# A nanobody on the helical face of a Gls24-family protein

## The surface under the binder

The surface covered by the binder is built mainly from two helical stretches of the target, with strand and loop residues at its margins. It offers greasy side chains, a polar glutamine and a cluster of lysines. The target is an Asp23/Gls24 family envelope stress response protein from Eubacteriales, and the sequence shown may be only one of its domains. The binder is a nanobody, a single antibody domain that reaches its target largely through three loops, CDR1 to CDR3. Structures and binding outcomes alike are computed here, not observed in an experiment.

Target sequence: MTILKETELGDISLSNIMFAQVISECFKSEICSGRVFPATKKGRQIGNDQKYSISEFAGHIETEKSFDGESVDLAFSVIVKFGTSIRSLTDALGDDIANQLEKKLGQKPRQIVIRITGVKSRQIARRNLEVIKRYAAH

Starting nanobody sequence: QVQLVESGGGLVQPGGSLRLSCAASRSVFSGASMGWYRQAPGKERESVASHYKDGSTYYADSVKGRFTISRDNAKNTVYLQMNSLKPEDTAVYYCTTYNLSLVEESWGQGTQVTVSS

Backbone model:
């Protein structure tokens, strides 16, 4: 499927870079640091454990304008470290992202989808789990 | 739709300085988070600096310590002070606004910065 955001690179690409920056800062939180890694939908880690391209990660963030025109839905994929409580991690990560977007941009997204596409120990085992976080649009 | 207007680019020697400006209409500027990105030929776009609504800032590692983003709300203008310029900083620099609705996101034409020894 061809993604329209690539044909309108300026608007969508800039927004995805901003989202990637905010999400990447949230990965550094005490709860998330060392336990979550940006990934593709197919379960490939973006970059390595020490560093990754914000621009590459931004290309794997999906954004859609909500139908009321007041917010967005966003989705991204991660690999989590083996032994991590997925519920605790994704609850904290989703809330942190929503709070940071509200502080920096004036409102929370309507919805955040966190895809767990892999679990990491010595190597990455693929997963196919989605966690959906919804926030009030007012 | 009101556009952003970047200015202040030019040709400068390594080690030199430039100050980029981004003028916006009041409707675009008010309450918005703003930022700068750059793109060199054959390279992907790179976010350079952002000034968020809460007053916090972000800088790419490649420019941290050399570039400073600031804003003047009275003039509806965002500035990028670029010091200690290097050939690697050569690019077209673009200003943008950020909001979650994606309705008010605007494009400027960019301003060319060339750092040549």

Residues are numbered sequentially along each chain, not by an antibody scheme. In the starting model, binder Tyr37 and Trp107 pack on target Leu14, and Tyr98 packs on target Met18. Ser47 and Tyr52 hydrogen-bond to target Gln21, while Asp54 forms a salt bridge with target Lys104. Leu100 rests on a patch that includes target Phe19, Val72 and Leu105.

Each variant is compared with the reference, the best design so far. Its mutations are carried forward only if predicted binding improves.

## The first and third loops

The first variant carries Ser33Arg, in CDR1. In terms of predicted binding, it is neither a gain nor a loss relative to the reference, which stays as it was. Ser33 hydrogen-bonds through its side chain to the backbone of target Lys104. Arg33 gives this up and packs on target Met18 instead, as the pose shifts. The long side chain's contact with Met18 plausibly offsets the lost hydrogen bond.

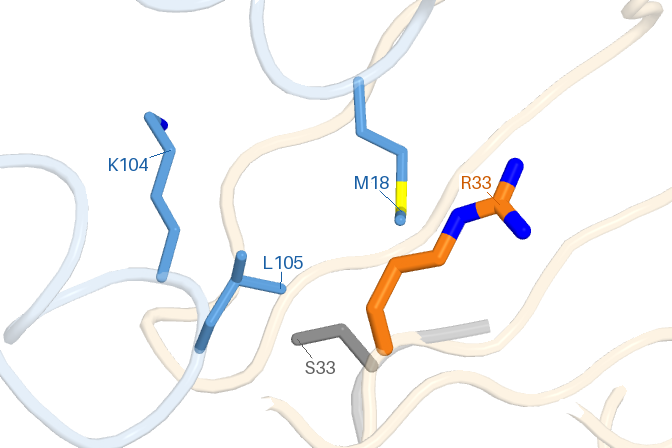
Close-up of Ser33Arg, with the old side chain in gray, the new one in orange, and target residues Met18, Lys104 and Leu105 in blue. In every panel, a dashed line is a polar contact in that particular model; a bond that most other predictions lack is treated as absent in the text.

The next variant carries Ser101Thr, in CDR3. The predicted verdict is improved binding, and Thr101 enters the reference. Ser101 has no lasting contact with the target, whereas the Thr101 side chain hydrogen-bonds to the backbone of target Gly106. The pose also shifts, and Tyr37 gains a hydrogen bond to the backbone of target Leu14. The new polar contacts may account for the gain, although serine also has a hydroxyl group, so the chemistry of residue 101 alone does not fully explain it.

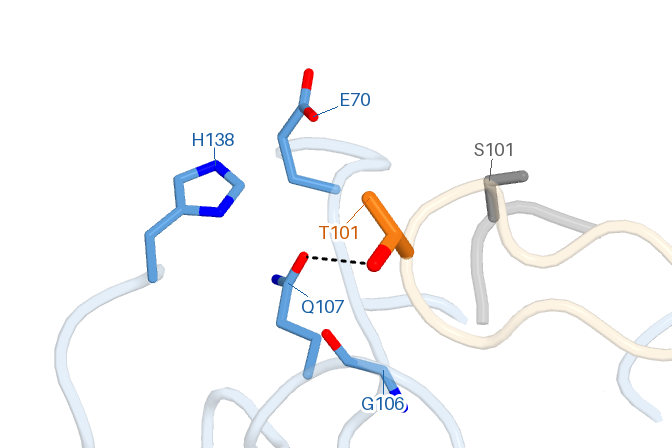
Close-up of Ser101Thr, with the old binder laid onto the new pose and target residues Glu70, Gly106, Gln107 and His138 drawn.

Two CDR3 mutations come next, Leu100Trp and Glu105Gln. With both in place, the binder is predicted to bind the target as before, and neither is kept. Leu100 packs on target Val72, Leu105 and Gln107; Trp100 covers these and extends to Phe19, Lys108 and Pro109. Glu105 has only slight contact with the target, while Gln105 packs on Leu14 and hydrogen-bonds to the backbone of Ser15. Against this, Thr101 loses its bond to Gly106 and Val103 its packing on Ser71. Gains and losses seem to cancel, and the pair cannot be separated.

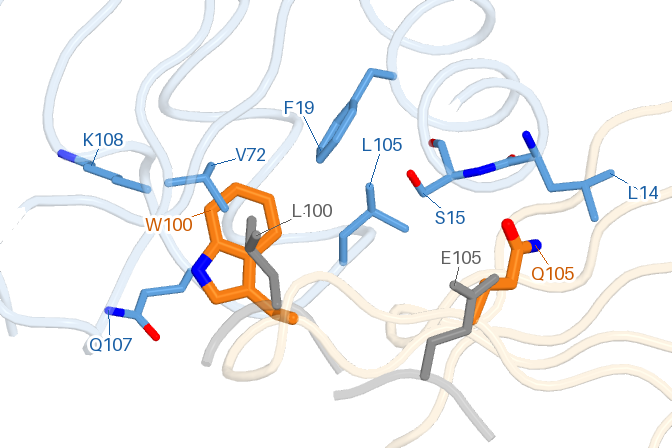
Close-up of Leu100Trp and Glu105Gln, with target residues Leu14, Ser15, Phe19, Val72, Leu105, Gln107 and Lys108 drawn.

## The second loop at the lysine cluster

Asp54Tyr and Thr57Val both fall in CDR2. Their predicted effect on binding is strongly unfavorable, and the reference is unchanged. Asp54 packs on target Lys103 and Lys104 and forms a salt bridge with Lys104, whereas Thr57 makes no stable contact. The model finds no reliable placement for the variant, so its new contacts cannot be read. Loss of the negative charge facing two lysines is a likely contributor, but Thr57Val changes at the same time.

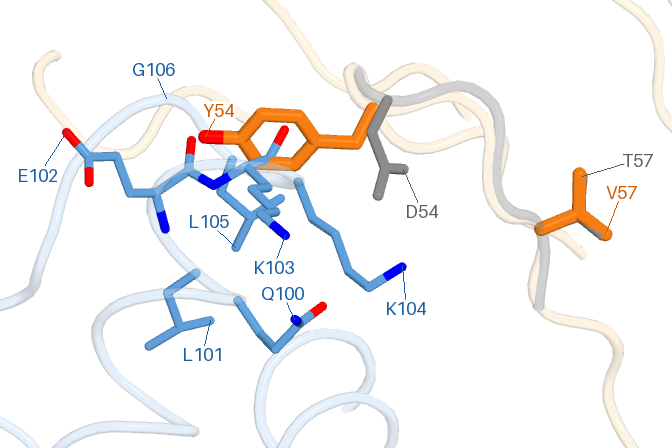
Close-up of Asp54Tyr and Thr57Val, with the variant laid onto the earlier design's pose and target residues Gln100, Leu101, Glu102, Lys103, Lys104, Leu105 and Gly106 drawn.

The following variant pairs Asp54Gln with Glu105Asn in CDR3. Judged against the reference, its effect on predicted binding is a large reduction, and neither mutation is kept. Gln54 is polar but uncharged, so it cannot replace the salt bridge to target Lys104. Asn105 likewise removes a negative charge, although Glu105 touches target Lys5 and Leu14 only lightly here. Again the pose is unreliable. The lost charge at position 54 is a reasonable suspect, not an isolated cause.

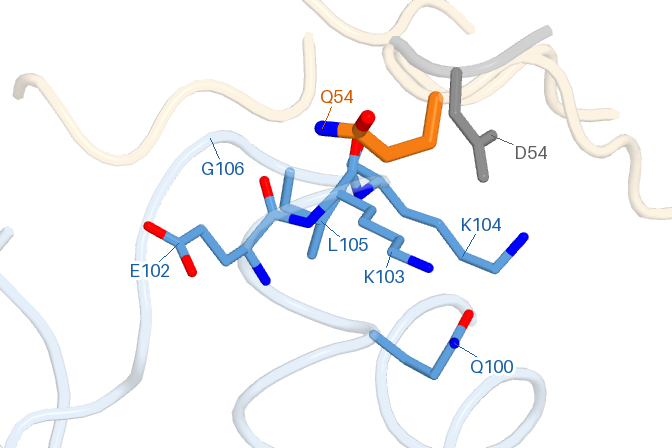
Close-up of Asp54Gln, with the variant laid onto the earlier design's pose and target residues Gln100, Glu102, Lys103, Lys104, Leu105 and Gly106 drawn.

## The third loop and the base of the second

Ser30Lys, in CDR1, is combined with Thr101Ser, which restores the starting residue in CDR3. Introducing them is expected to leave binding to the target intact, and the reference keeps Ser30 and Thr101. Residue 30 has no lasting target contact before or after. Ser101 loses the hydrogen bond to target Gly106 and keeps only light contact nearby. Elsewhere, Ser33 gains a bond to the backbone of Lys104 and Leu100 gains packing on Phe19, which may compensate. The benefit of Thr101 therefore looks less certain than it first did.

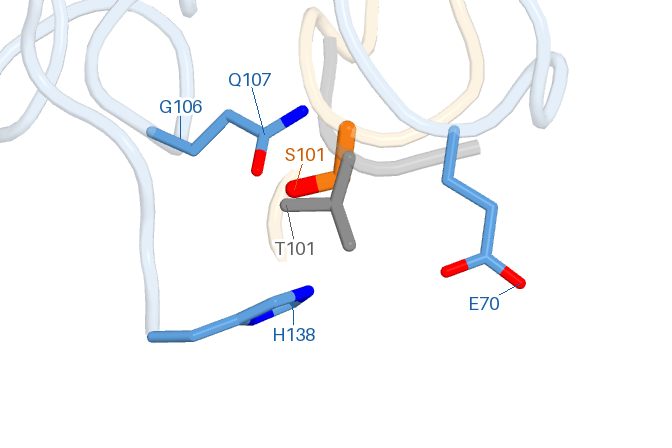
Close-up of Thr101Ser, with target residues Glu70, Gly106, Gln107 and His138 drawn.

Ser50Gly, in CDR2, comes together with Leu100Phe in CDR3. In terms of predicted binding, the pair is a large step backward from the reference and is not kept. Leu100 packs on target Val72, Leu105 and Gln107, and its backbone hydrogen-bonds to that of Leu105. Ser50 has no lasting contact in this reference. No trustworthy pose emerges for the variant. Size alone is a poor explanation at position 100, since the larger tryptophan is tolerated alongside Glu105Gln; the contacts leave this result unexplained.

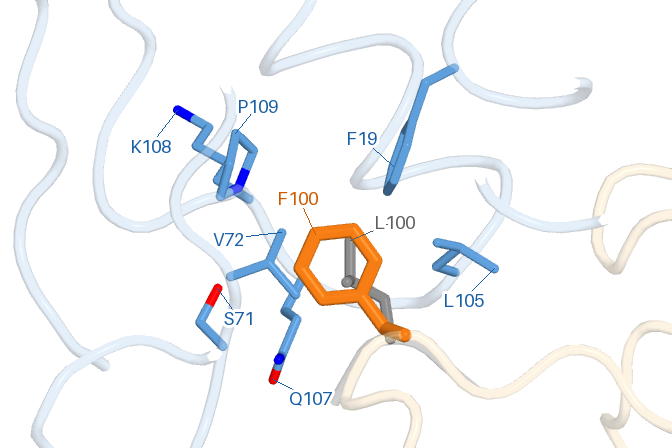
Close-up of Leu100Phe, with target residues Phe19, Ser71, Val72, Leu105, Gln107, Lys108 and Pro109 drawn.

## The second loop across the helices

Tyr52Glu is a single mutation in CDR2. The predicted verdict is strongly reduced binding, and Tyr52 remains. Tyr52 packs on target Met18, Lys104 and Leu105, linking the two helical stretches. Glutamate could in principle attract Lys104, but it has no aromatic ring to cover the greasy neighbors, which probably matters more. The model gives no dependable pose to show where Glu52 goes.

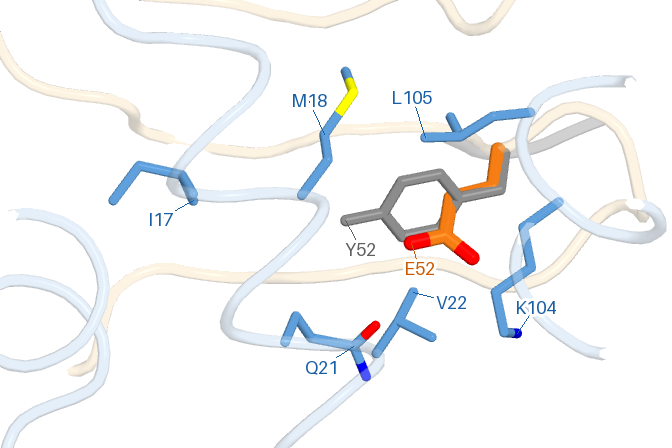
Close-up of Tyr52Glu, with the variant laid onto the earlier design's pose and target residues Ile17, Met18, Gln21, Val22, Lys104 and Leu105 drawn.

Tyr58Trp lies near the end of CDR2. With this mutation, the binder is predicted to bind the target more readily, and Trp58 enters the reference. Tyr58 packs on target Gln21 alone; Trp58 also reaches Glu25 and Ile54. As the pose shifts, Ser50 gains a hydrogen bond to Gln21, while Leu100 loses its backbone bond to Leu105. The larger aromatic surface of tryptophan is the likely source of the gain.

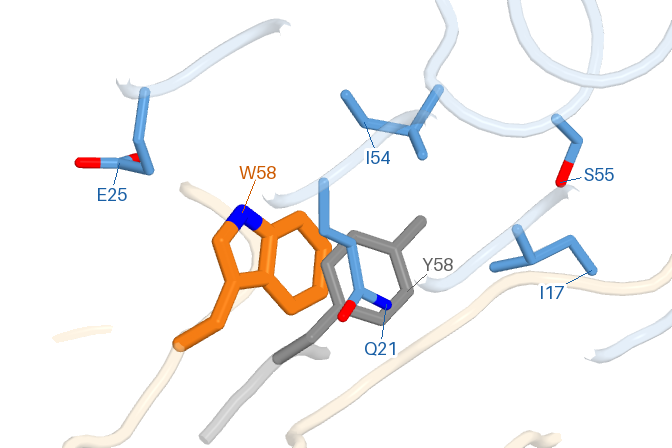
Close-up of Tyr58Trp, with target residues Ile17, Gln21, Glu25, Ile54 and Ser55 drawn.

Ser56Arg returns to the lysine cluster. Its predicted effect on binding is strongly unfavorable, and Ser56 stays. Ser56 hydrogen-bonds to target Lys104, whereas arginine brings a positive charge toward Lys103 and Lys104. Repulsion between like charges is a plausible reason, though the variant has no reliable pose to confirm it.

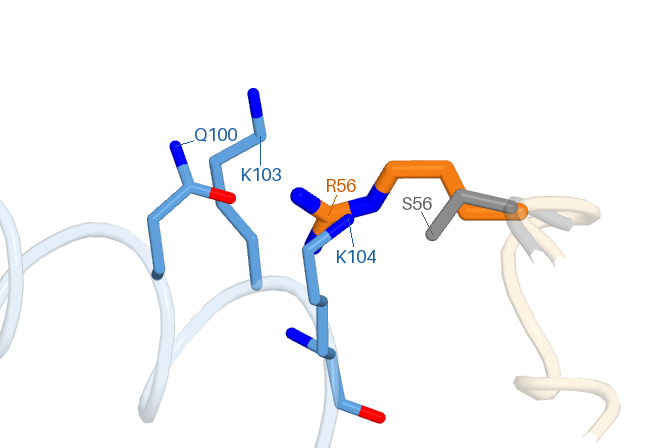
Close-up of Ser56Arg, with the variant laid onto the earlier design's pose and target residues Gln100, Lys103 and Lys104 drawn.

## The first loop beside Met18

Ser33Met and Met34Ser are neighbors in CDR1. Judged against the reference, their effect on predicted binding is a large improvement, and both are carried forward. Ser33 packs on target Met18 and hydrogen-bonds to the backbone of Lys104. Met33 gives up that bond but packs on both Met18 and Leu105. Met34 touches Met18 only lightly, and Ser34 makes no lasting contact. The shifted pose also loses the Asp54 salt bridge and the Ser56 hydrogen bond to Lys104. Greasy contact at position 33 may outweigh these losses, but the two mutations are not tested apart.

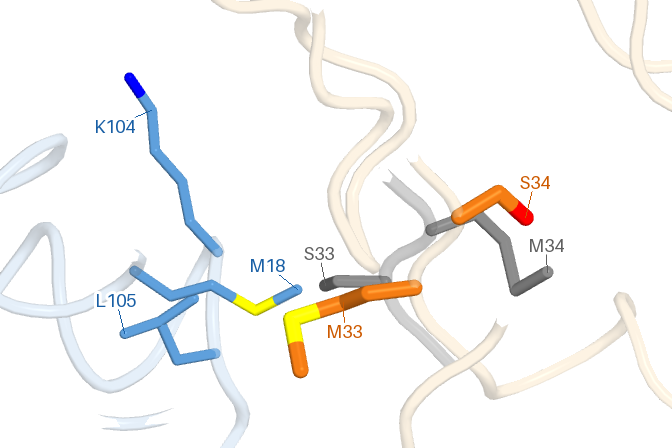
Close-up of Ser33Met and Met34Ser, with target residues Met18, Lys104 and Leu105 drawn.

## The second loop around Gln21

Trp58Tyr reverses the earlier change at this position. Introducing it is expected to lower binding to the target by a large margin, so Trp58 stays. Tyr58 keeps its packing on target Gln21 but loses Glu25 and Ile54. The Asp54 salt bridge and the Ser56 hydrogen bond to Lys104 return, yet they do not rescue the prediction. The smaller aromatic surface is the simplest explanation, in keeping with the opposite change.

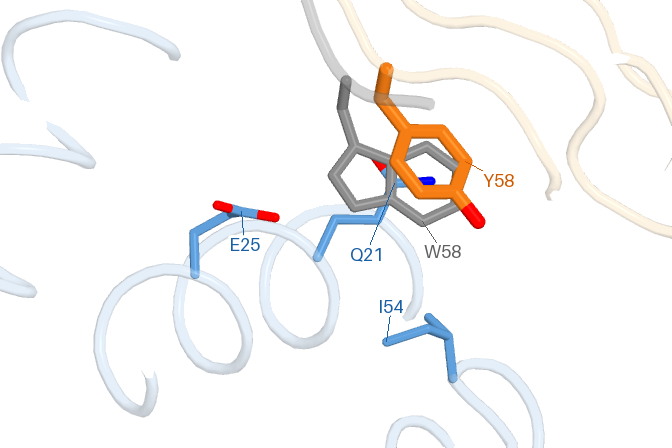
Close-up of Trp58Tyr, with target residues Gln21, Glu25 and Ile54 drawn.

Tyr52Arg, in CDR2, is paired with Thr96Leu in CDR3. In terms of predicted binding, the pair is a large step backward from the reference, and neither is kept. Tyr52 now hydrogen-bonds to target Gln21 and packs on Lys104 and Leu105; Thr96 only grazes Leu14. Arginine loses the aromatic ring and places a positive charge near Lys104, a likely handicap. With no reliable pose, the share due to Thr96Leu remains unknown.

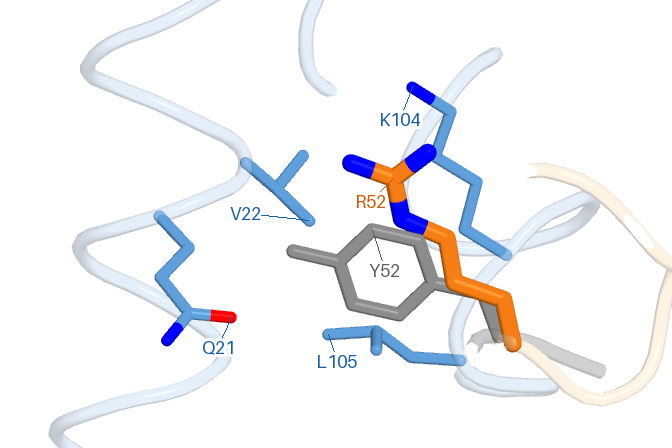
Close-up of Tyr52Arg, with the variant laid onto the earlier design's pose and target residues Gln21, Val22, Lys104 and Leu105 drawn.

Ser50Ala removes a single hydroxyl group from CDR2. The predicted verdict is strongly reduced binding, and Ser50 remains. Ser50 hydrogen-bonds to target Gln21, which Ala50 cannot do; it only brushes Leu14. The pose shifts, Ser47 also loses its bond to Gln21, and Trp58 loses Glu25. Met33 gains packing on Leu14, but this does not compensate. The lost polar contact with Gln21 probably underlies the drop.

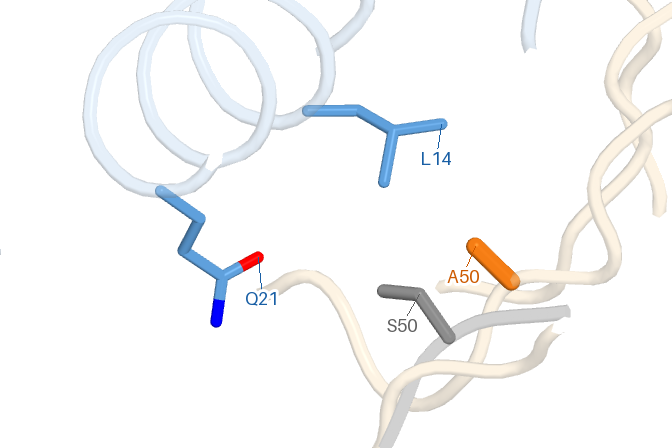
Close-up of Ser50Ala, with target residues Leu14 and Gln21 drawn.

## The second and third loops together

Lys53Asp, in CDR2, is combined with Glu105Tyr in CDR3. With both in place, the binder is predicted to bind the target far less readily, and neither is kept. Lys53 packs on target Lys104 and shares a backbone-to-backbone hydrogen bond with it. Glu105 is now well engaged: it packs on Met1, Thr2 and Leu14, and its side chain hydrogen-bonds to Thr2. Tyrosine lacks the carboxylate that makes this polar contact, which may contribute. The pose is unreliable, and the two effects cannot be separated.

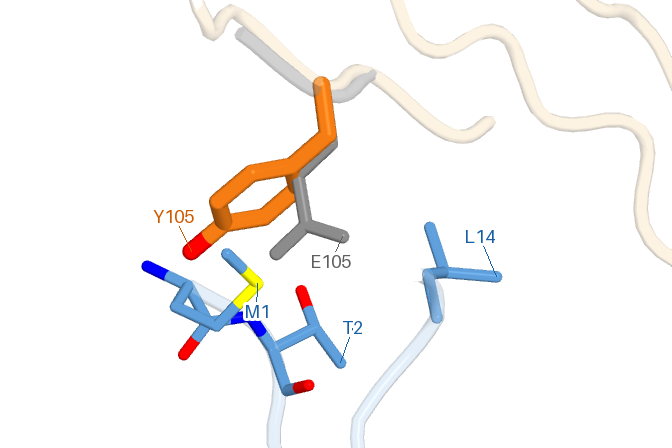
Close-up of Glu105Tyr, with the variant laid onto the earlier design's pose and target residues Met1, Thr2 and Leu14 drawn.

Asp54Glu and Leu100Met again join CDR2 and CDR3. Their predicted effect on binding is strongly unfavorable, and the reference stands. Glu54 keeps the negative charge and forms a salt bridge with target Lys104. Met100 spreads over Phe19, Val72, Leu101 and Pro109 as well as Leu105 and Gln107, but loses Ser15. Meanwhile Trp58 loses Glu25 and Ile54, and Tyr52 loses Leu105. Displacement of these aromatic contacts may explain the drop, though neither mutation can be blamed alone.

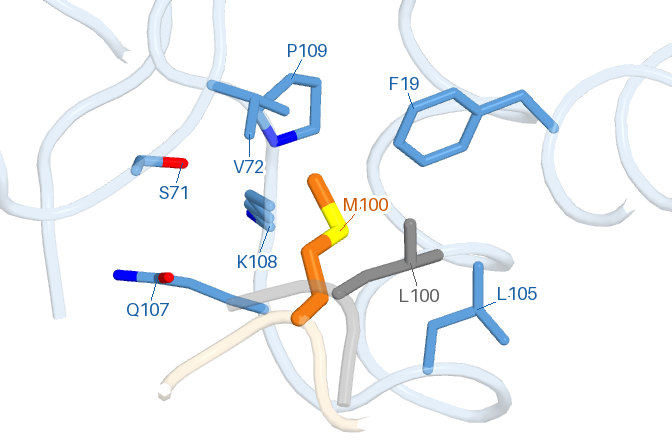
Close-up of Leu100Met, with the old binder laid onto the new pose and target residues Phe19, Ser71, Val72, Leu105, Gln107, Lys108 and Pro109 drawn.

## The assembled interface

The best design overall combines Ser33Met, Met34Ser, Tyr58Trp and Ser101Thr. It is predicted to bind far better than the starting nanobody, with a confidently modelled interface.

Best nanobody sequence: QVQLVESGGGLVQPGGSLRLSCAASRSVFSGAMSGWYRQAPGKERESVASHYKDGSTWYADSVKGRFTISRDNAKNTVYLQMNSLKPEDTAVYYCTTYNLTLVEESWGQGTQVTVSS

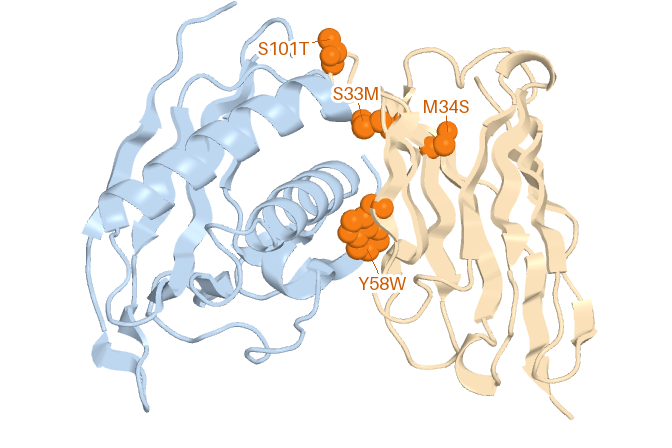
The whole complex, with the target in pale blue, the binder in pale orange, and the side chains that differ from the start as orange spheres.

## What this target wants from a binder

The predictions favor a broad aromatic and greasy contact, supported by precise polar groups. Position 58 gives the clearest lesson: tryptophan is preferred to tyrosine in both directions, consistent with its reach to target Glu25 and Ile54. Position 52 favors tyrosine, which bridges Gln21, Lys104 and Leu105; glutamate alone is strongly disfavored, and arginine fails in a pair.

Position 50 needs a small side chain that can hydrogen-bond to target Gln21. Alanine alone is strongly disfavored, and glycine fails in a pair. At position 33, methionine suits Met18 and Leu105, although its benefit is tied to Met34Ser.

Beside Lys103 and Lys104, the predictions favor keeping Ser56 and avoiding arginine there. Asp54 also appears worth keeping, but every replacement was tested in a pair. Glutamate fails despite its charge, and the best design lacks the salt bridge, so charge alone is not the rule. Lys53 likewise has only paired evidence in its favor.

In CDR3, leucine at position 100 is the safest choice: tryptophan is neutral in its pair, while phenylalanine and methionine fail in theirs. Glu105 suits Thr2 in the best pose, though glutamine is tolerated in an earlier one. Thr101 is a modest preference, since a return to serine, alongside Ser30Lys, costs nothing in the prediction.

Above all, new local contacts are a poor bargain if they disturb Trp58, Tyr52 or the polar contacts with Gln21.